How does a binder hold on to a surface that water already suits well? The site on this target, a NERD domain-containing protein from Pseudomonadota, is mostly loops rich in polar and charged groups, and a nanobody that covers them must make up for the water it displaces. All structures and binding outcomes here are computed, and none comes from an assay.

Target: MNFLDNQCQTGPFRHIQFGLCDNQDSKAAYIDLFDKERWLATVENPNGRDITFTAIDKCVVKDDEAENQKRCDCMLITNQQLYLVELKDWGRGGWQKRSIQQLESTIELLKAAHGEEFLSNYKPKKAYVCNIKKSPFFKPELNIKNHFYKNHKFRLYIQTTIQIP

Starting nanobody: EVQLVESGGGLVQPGGSLRLSCAASGFTFSNYNMSWVRQAPGKGLEWIGRIFGDGDTNYNPSLKSLVTISRDNSKNTLYLQMNSLRAEDTATYYCARFGHASGGLDYWGQGTTVTVSS

Co-folded model of the target and the binder:
């Protein structure tokens, strides 16, 4: 698997605002520029940075390659920063924990495919859990946020808006 | 078009110091991770180190005592300071830009030659 596969990449985009979408079907996540009703996460890009979108689930990680492996939906790369994103439009109890596990598994897949040195080229690294059917933001407890950073060197966010500085 | 132009090379005596410059144009310099790479005559490429837009650096462990990488984002300029130079530091020195979407060094300068000789 190749997280840098250009067949899974779209962009660069410079739009000041756009959405991340996942129809929760057999198709990969995608970007939408116009129909906010489809957006599971909103990307705010007020400074017009170049953003490359990568579909992970159903593209980089195909169902027949890692059928039982957890993975997040997509990745954004902008400037020197890397963002992993899990998109939810429904959640039963435990959705935060399950989403965090999907992000953690994706980080391990990135390391296995490209080596630990690969991730050192990006700073900061951020992981987002976006659930449109829940509160637009959750402040993770400090110990969860610190544990995630200590173990993975990614900053964890639970919110539906992704801020690009 | 992306351009990287190194300068400051030349002849230097053993134990001497030298600062190389790399002038960048055609892109938003502060948004890019930049690297220095060298090639000694008849040898392969040797990565020296990198610098992020915010100034944080990482170095090849075998070279880190000899070099300091810095940048001035207001002048679109990358620097390599080399100290206590020895004959084995004779090489062509290149600056290069990291392509974050491609995951590798995507644009290179033409290089500047440093010769360390008595």
């Amino acid at each position: 698997m190749n997280f840098l596969d250009n067949q899974c990449q779209t962009g660069p985009f410079r739009h000041i605002q756009f959405g991340l979408c996942d129809n929760q079907d057999s198709k990969a996540a995608y970007i939408d520029l116009f129909d906010k009703e489809r957006w599971l996460a909103t990307v705010e890009n007020p400074n017009g940075r170049d953003i490359t979108f990568t579909a992970i689930d159903k593209c980089v990680v195909k169902d027949d390659e890692a059928e039982n492996q957890k993975r997040c939906d997509c990745m954004l790369i902008t400037n020197q920063q890397l963002y992993l994103v899990e998109l939810k439009d429904w959640g039963r109890g435990g959705w935060q924990k399950r989403s965090i596990q999907q992000l953690e598994s994706t980080i391990e897949l990135l390391k296995a495919a490209h080596g630990e040195e690969f991730l050192s080229n990006y700073k900061p690294k951020k992981a987002y859990v976006c659930n449109i059917k829940k509160s637009p933001f959750f402040k993770p407890e400090l110990n969860i946020k610190n544990h995630f950073y200590k173990n993975h060197k990614f900053r964890l966010y639970i919110q539906t808006t992704i801020q690009i500085p | 078009e992306v351009q990287l132009v190194e300068s400051g090379g030349g002849l230097v005596q053993p134990g001497g110091s030298l600062r190389l410059s790399c002038a960048a144009s055609g892109f938003t310099f502060s948004n890019y991770n930049m690297s220095w790479v060298r090639q000694a005559p008849g040898k392969g490429l040797e990565w020296i180190g990198r610098i992020f837009g915010d100034g944080d650096t990482n170095y090849n462990p075998s070279l880190k005592s000899l070099v300091t990488i810095s940048r001035d984002n207001s002048k679109n300029t990358l620097y390599l300071q080399m100290n206590s130079l020895r004959a084995e530091d004779t090489a062509t020195y290149y600056c290069a830009r990291f392509g974050h979407a491609s995951g590798g060094l995507d644009y290179w300068g033409q290089g500047t030659t440093v010769t360390v000789s008595s």

Numbering is sequential along each chain, without an antibody scheme. Residues are the binder's unless marked as the target's.

## Candidate 1

Q: How should Tyr32→Asn + Phe98→Val rank against the starting design?

A: Far below it in predicted binding. Phe98 in CDR3 rests against target Asn121 and Tyr122, while Tyr32 in CDR1 only grazes target Gln80. The variant cannot be placed reliably. Valine may be too short to replace the phenyl ring, but either swap could be responsible.

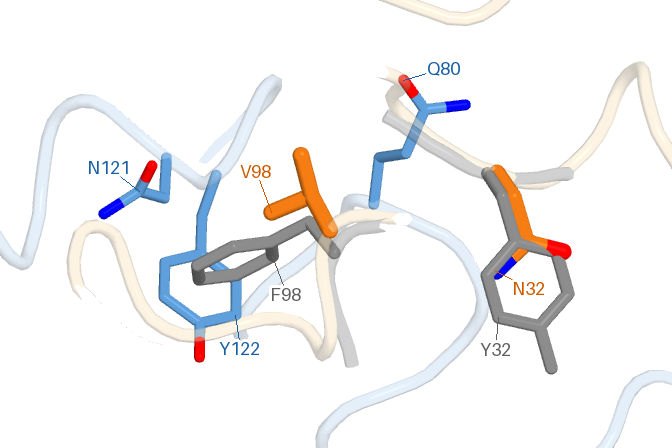
Tyr32→Asn + Phe98→Val laid onto the earlier pose, with old side chains gray, new ones orange, and target Gln80, Asn121 and Tyr122 blue. Here and below, any dashes link polar atoms that lie close in one sampled model; the text goes by what most predictions agree on, which may be fewer bonds.

## Candidate 2

Q: Is Tyr32→Ser + Ala101→Tyr better, worse or a tie?

A: Much worse, by prediction. Ala101 in CDR3 touches target Thr52, and its backbone hydrogen-bonds to target Gln9. Tyrosine may crowd that spot, though two swaps and an uncertain pose leave the cause open.

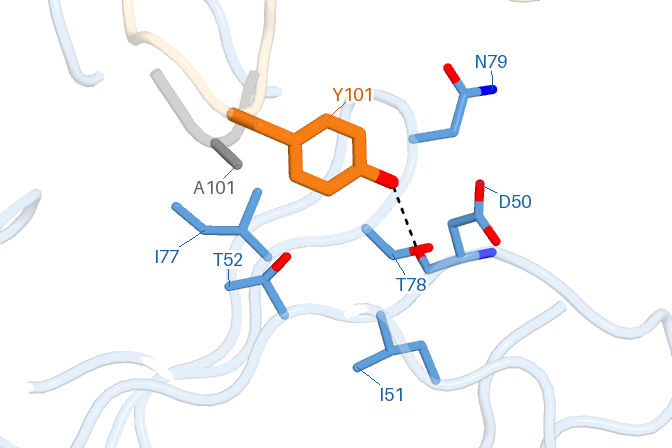
Ala101→Tyr beside target Thr52, Ile77 and Asn79.

## Candidate 3

Q: Could Ala101→Trp cost the binder some grip?

A: Yes, the predicted grip loosens sharply, and no dependable pose emerges. This swap acts alone, suggesting that alanine's place by target Gln9 and Thr52 is ill suited to a bulky aromatic ring.

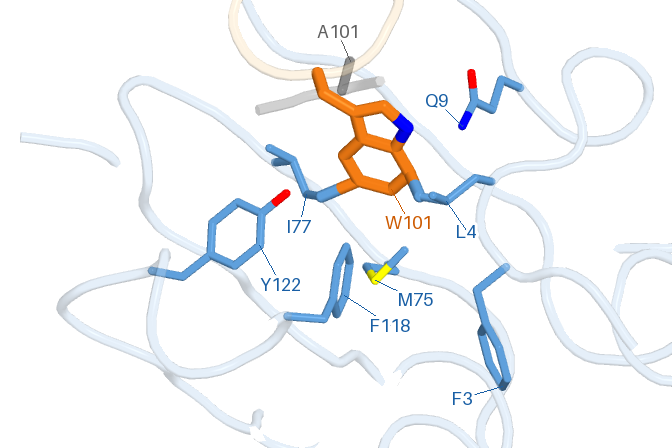
Ala101→Trp among target Leu4, Gln9, Ile77 and Tyr122.

## Candidate 4

Q: Is His100→Gly + Ala101→Pro worth synthesizing for tighter binding?

A: Likely yes. Predicted binding improves greatly, and both swaps carry forward.

Gly100 gives up histidine's contacts with target Asn79 and Gln80 but keeps the backbone hydrogen bond to target Tyr122. Pro101 retains alanine's contacts and also reaches target Ile77. Tyr32 now lies against target Asn79 and hydrogen-bonds to it, taking over from Asn31. Glycine may clear room while proline stiffens CDR3, but their contributions cannot be separated.

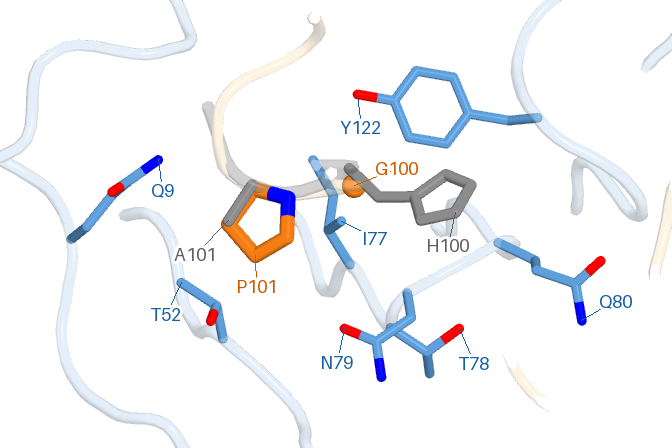
His100→Gly + Ala101→Pro with target Gln9, Thr52, Asn79 and Tyr122.

## Candidate 5

Q: Does Asn31→His give better affinity than the best design so far?

A: Yes, predicted affinity rises, and His31 stays. Asn31 in CDR1 hydrogen-bonds to target Arg49 and, through its backbone, to target Gln80. Histidine instead leans on that arginine, whose flat guanidinium group may suit a ring. New backbone hydrogen bonds from Tyr32 to target Gln80 and Gly100 to target Asn79 may also help, although packing around target Asn121 diminishes.

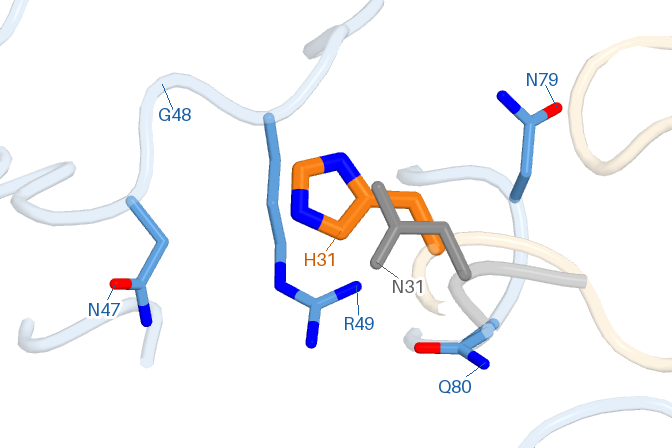
Asn31→His near target Arg49, Asn79 and Gln80.

## Candidate 6

Q: Does Asp54→Glu + Gly99→Tyr undermine what the best design so far does well?

A: No, it builds on it with better predicted binding, and both swaps are kept.

Asp54 in CDR2 forms a salt bridge with target Lys123, whereas the longer glutamate pairs with target Arg49. Since Asp56 also serves that lysine, the swap may spread charge pairing more usefully. Position 99 in CDR3 only brushes target Asn79 before and after, while Asn33 gains a backbone-to-backbone hydrogen bond to that residue. Neither swap can claim the gain alone.

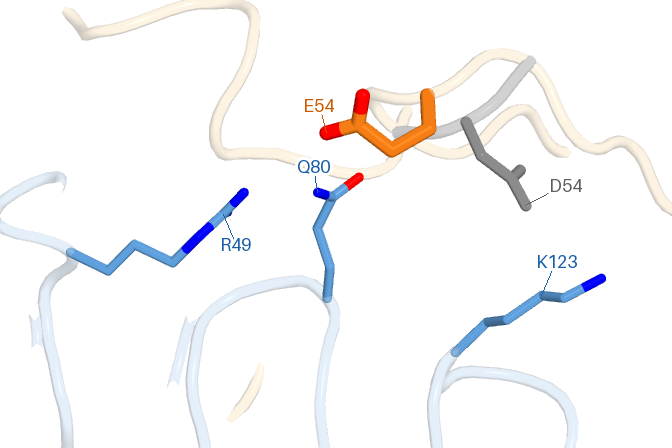
Asp54→Glu with target Arg49, Gln80 and Lys123.

## Candidate 7

Q: Where does Phe52→Tyr + Phe98→Tyr rank against the best design so far?

A: Far below it in predicted binding. Both phenylalanines press against target Asn121 and Tyr122, and Phe52 in CDR2 also meets target Lys123. The variant has no trustworthy pose. An added hydroxyl may be hard to bury at one or both positions.

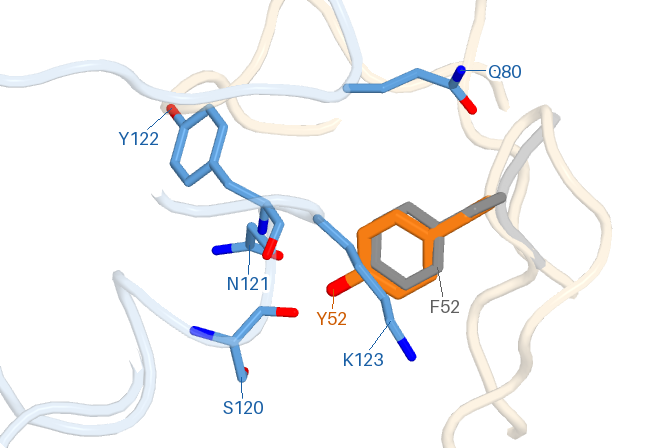
Phe52→Tyr laid onto the earlier pose, by target Asn121, Tyr122 and Lys123.

## Candidate 8

Q: Which label fits His31→Asn + Gly100→His: better, worse or tie?

A: Worse, by a wide predicted margin. Both swaps restore starting residues. Asn31 still touches target Arg49, and where glycine uses only its backbone, His100 adds contacts with target Asp50, Thr52, Ile77 and Thr78. However, Tyr32 loses its hydrogen bond to target Asn79, Pro101 its bond to target Gln9, and Glu54 its salt bridge. The new contacts seem to displace more valuable ones.

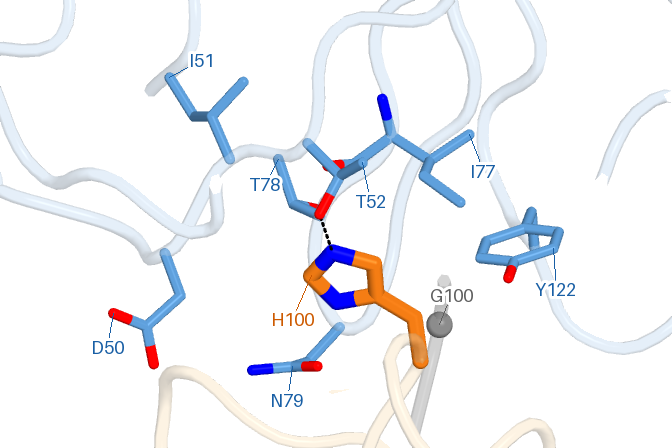
Gly100→His among target Asp50, Thr52, Ile77 and Asn79.

## Candidate 9

Q: Could Ser30→Ile + Gly53→Tyr weaken the binder's hold?

A: Yes, the modelled hold weakens greatly. Ser30 in CDR1 scarcely meets the target, and Ile30 gains a backbone hydrogen bond to target Gln80. But Tyr53 loses glycine's backbone bond to that same residue, and the neighboring Glu54 salt bridge disappears. A large side chain at 53 may distort CDR2, though it is not tested alone.

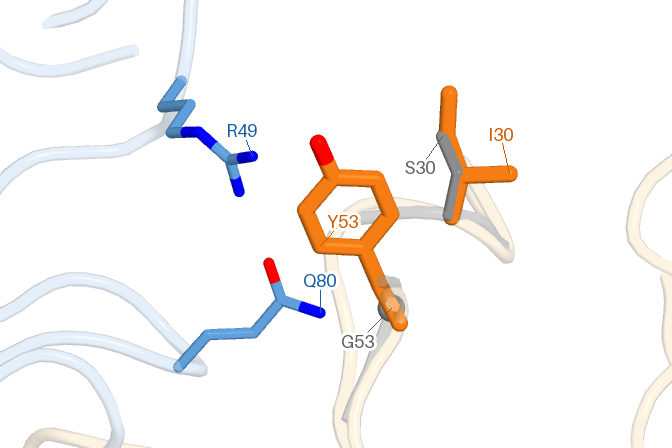
Ser30→Ile + Gly53→Tyr near target Arg49 and Gln80.

## Candidate 10

Q: Is Asn58→Asp worth making if tighter binding is the goal?

A: Probably not. Predicted binding is about the same, so Asn58 stays. Either side chain only skims target Ser120, and the added charge in CDR2 finds no partner.

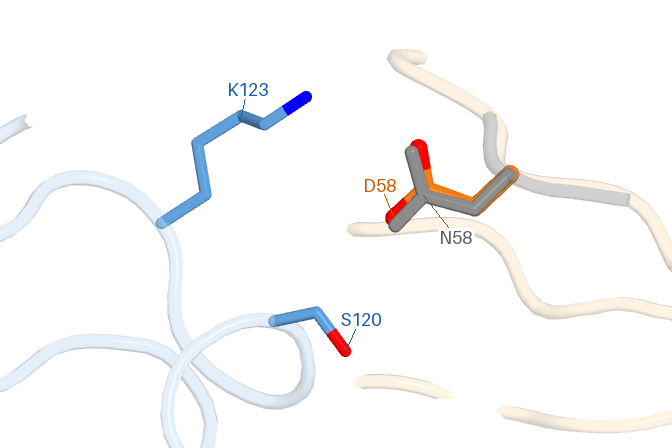
Asn58→Asp near target Ser120 and Lys123.

## Candidate 11

Q: Does Tyr32→Leu improve affinity?

A: No, predicted affinity is far poorer. Leucine still touches target Asn79 but cannot supply tyrosine's hydrogen bond. The backbone bonds from Asn33 and Gly100 to that asparagine vanish too, suggesting that Tyr32 helps organize both CDR1 and CDR3 around it.

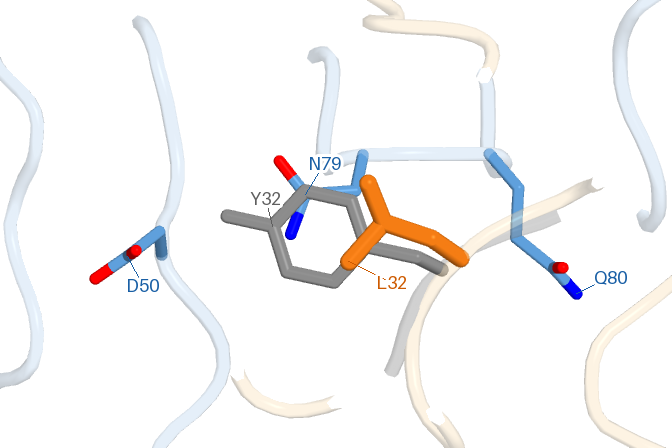
Tyr32→Leu beside target Asp50, Asn79 and Gln80.

## Candidate 12

Q: Does Asn33→Asp + Ser102→Phe undermine the best design so far?

A: Yes, predicted binding suffers badly, leaving no reliable pose. Asn33 in CDR1 hydrogen-bonds to target Asn79, Gln80 and the backbone of target Asn121, while Ser102 in CDR3 hardly reaches target Leu4. Aspartate lacks asparagine's side-chain hydrogen-bond donor, and phenylalanine adds bulk. Either could explain the drop.

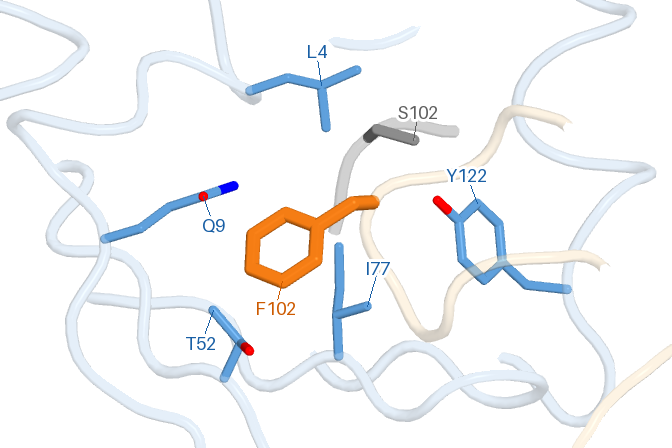
Ser102→Phe laid onto the earlier pose, near target Leu4, Gln9 and Tyr122.

## Candidate 13

Q: How should Tyr32→Gln + Pro101→Phe rank against the best design so far?

A: Far lower in computed binding. Gln32 stays against target Asn79 without tyrosine's hydrogen bond. Phe101 spreads over a broad patch including target Pro12, Thr52 and Ile77, but loses proline's backbone bond to target Gln9. The extra packing apparently fails to compensate, and both positions also fare poorly in earlier single swaps.

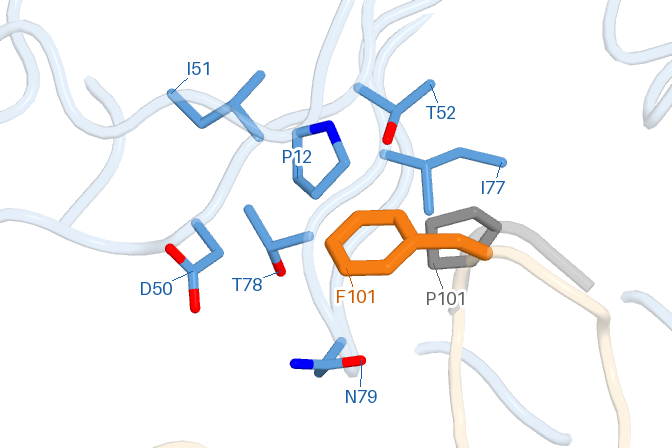
Pro101→Phe among target Pro12, Thr52, Ile77 and Asn79.

## Candidate 14

Q: Is Phe52→Met + Glu54→Arg a gain, a loss or a tie?

A: A large predicted loss, with no convincing pose. Methionine removes the flat ring lying against target Asn121, Tyr122 and Lys123. Arginine puts a positive charge where glutamate pairs with target Arg49. Poorer packing and repulsion are both plausible causes.

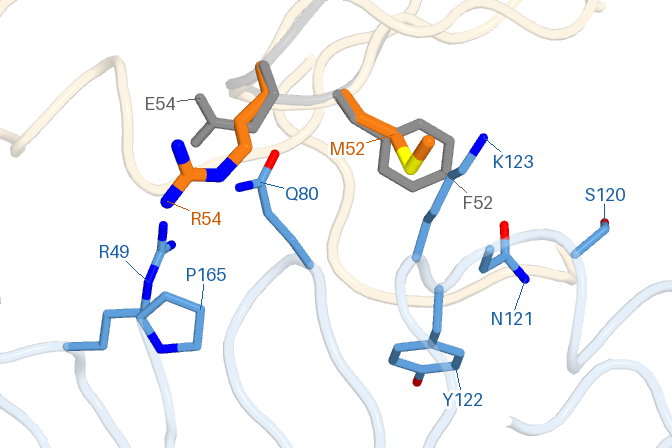
Phe52→Met + Glu54→Arg laid onto the earlier pose, with target Arg49, Asn121 and Lys123.

## Candidate 15

Q: Could Asn58→Thr loosen the grip?

A: No, the predicted grip stays much as before, and the swap is not kept. Threonine loses a glancing contact with target Ser120, which seems to contribute little.

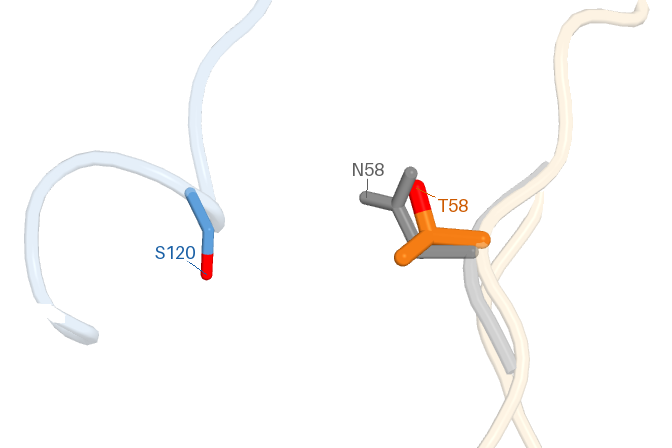
Asn58→Thr near target Ser120.

## Candidate 16

Q: Does Phe52→Glu merit synthesis as a tighter binder?

A: No, it is expected to bind far worse. Glutamate touches target Lys123 without forming a salt bridge, and the ring's contacts with target Asn121 and Tyr122 are gone. Asn33 and Gly53 each lose a backbone hydrogen bond, and Glu54 its salt bridge, so the ring probably helps seat the surrounding loops.

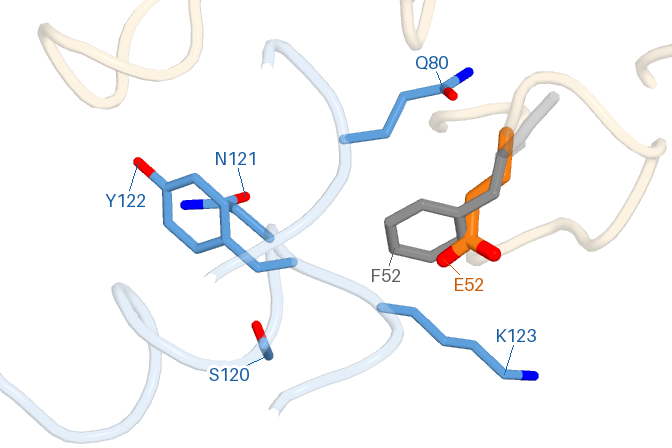
Phe52→Glu beside target Asn121, Tyr122 and Lys123.

## Candidate 17

Q: Does Tyr32→Trp offer better affinity than the best design so far?

A: No, predicted affinity is poorer. Tryptophan keeps the packing against target Asn79 but not the hydrogen bond. The links from Gly53 to target Gln80 and Glu54 to target Arg49 also break. The drop is smaller than with leucine, perhaps because an aromatic ring preserves part of tyrosine's role.

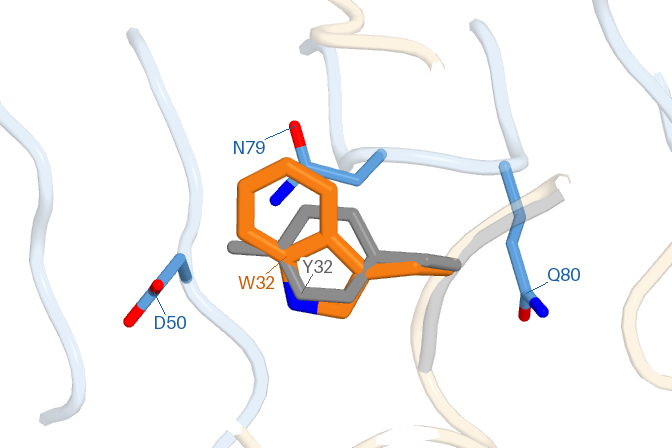
Tyr32→Trp beside target Asp50, Asn79 and Gln80.

## What this target wants

The best design overall carries Asn31→His + Asp54→Glu + Gly99→Tyr + His100→Gly + Ala101→Pro. It is predicted to bind far better than the start, with a confidently modelled interface.

Final nanobody: EVQLVESGGGLVQPGGSLRLSCAASGFTFSHYNMSWVRQAPGKGLEWIGRIFGEGDTNYNPSLKSLVTISRDNSKNTLYLQMNSLRAEDTATYYCARFYGPSGGLDYWGQGTTVTVSS

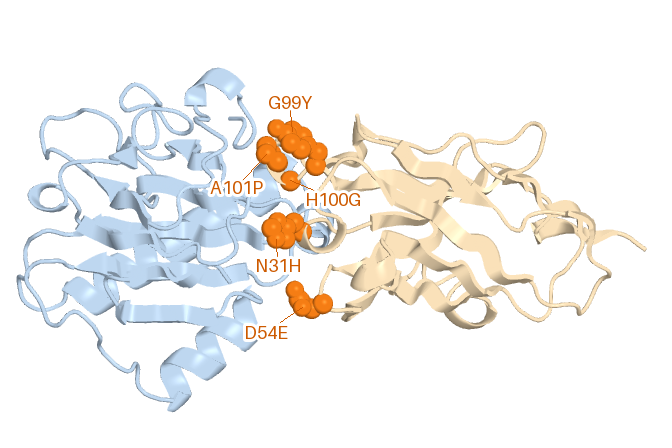
The final complex, with the target pale blue, the binder pale orange and side chains that differ from the start as orange spheres.

The predictions favor a hydrogen-bond network around target Asn79 and Gln80, supplied by Tyr32 and the backbones of Asn33, Gly53 and Gly100. Beside it, they favor plain phenyl rings at 52 and 98 against target Asn121 and Tyr122, with Arg50 hydrogen-bonding to target Ser120 and Asn121. Acids suit the target's basic residues: Glu54 pairs with target Arg49, which His31 also rests against, and Asp56 pairs with target Lys123. In CDR3, the compact Gly100 and Pro101 are favored together, with the proline meeting target Gln9 and Thr52.

The predictions argue against bulky aromatics at 101 and against replacing Tyr32 or Phe52. Enlarging Gly53 or Gly100, altering Asn33 or Phe98, and reversing the charge at 54 also look risky, though that evidence comes only from paired swaps. Position 58 tolerates both swaps tried, without gain. Across this site, added bulk is disfavored when it costs the established hydrogen bonds.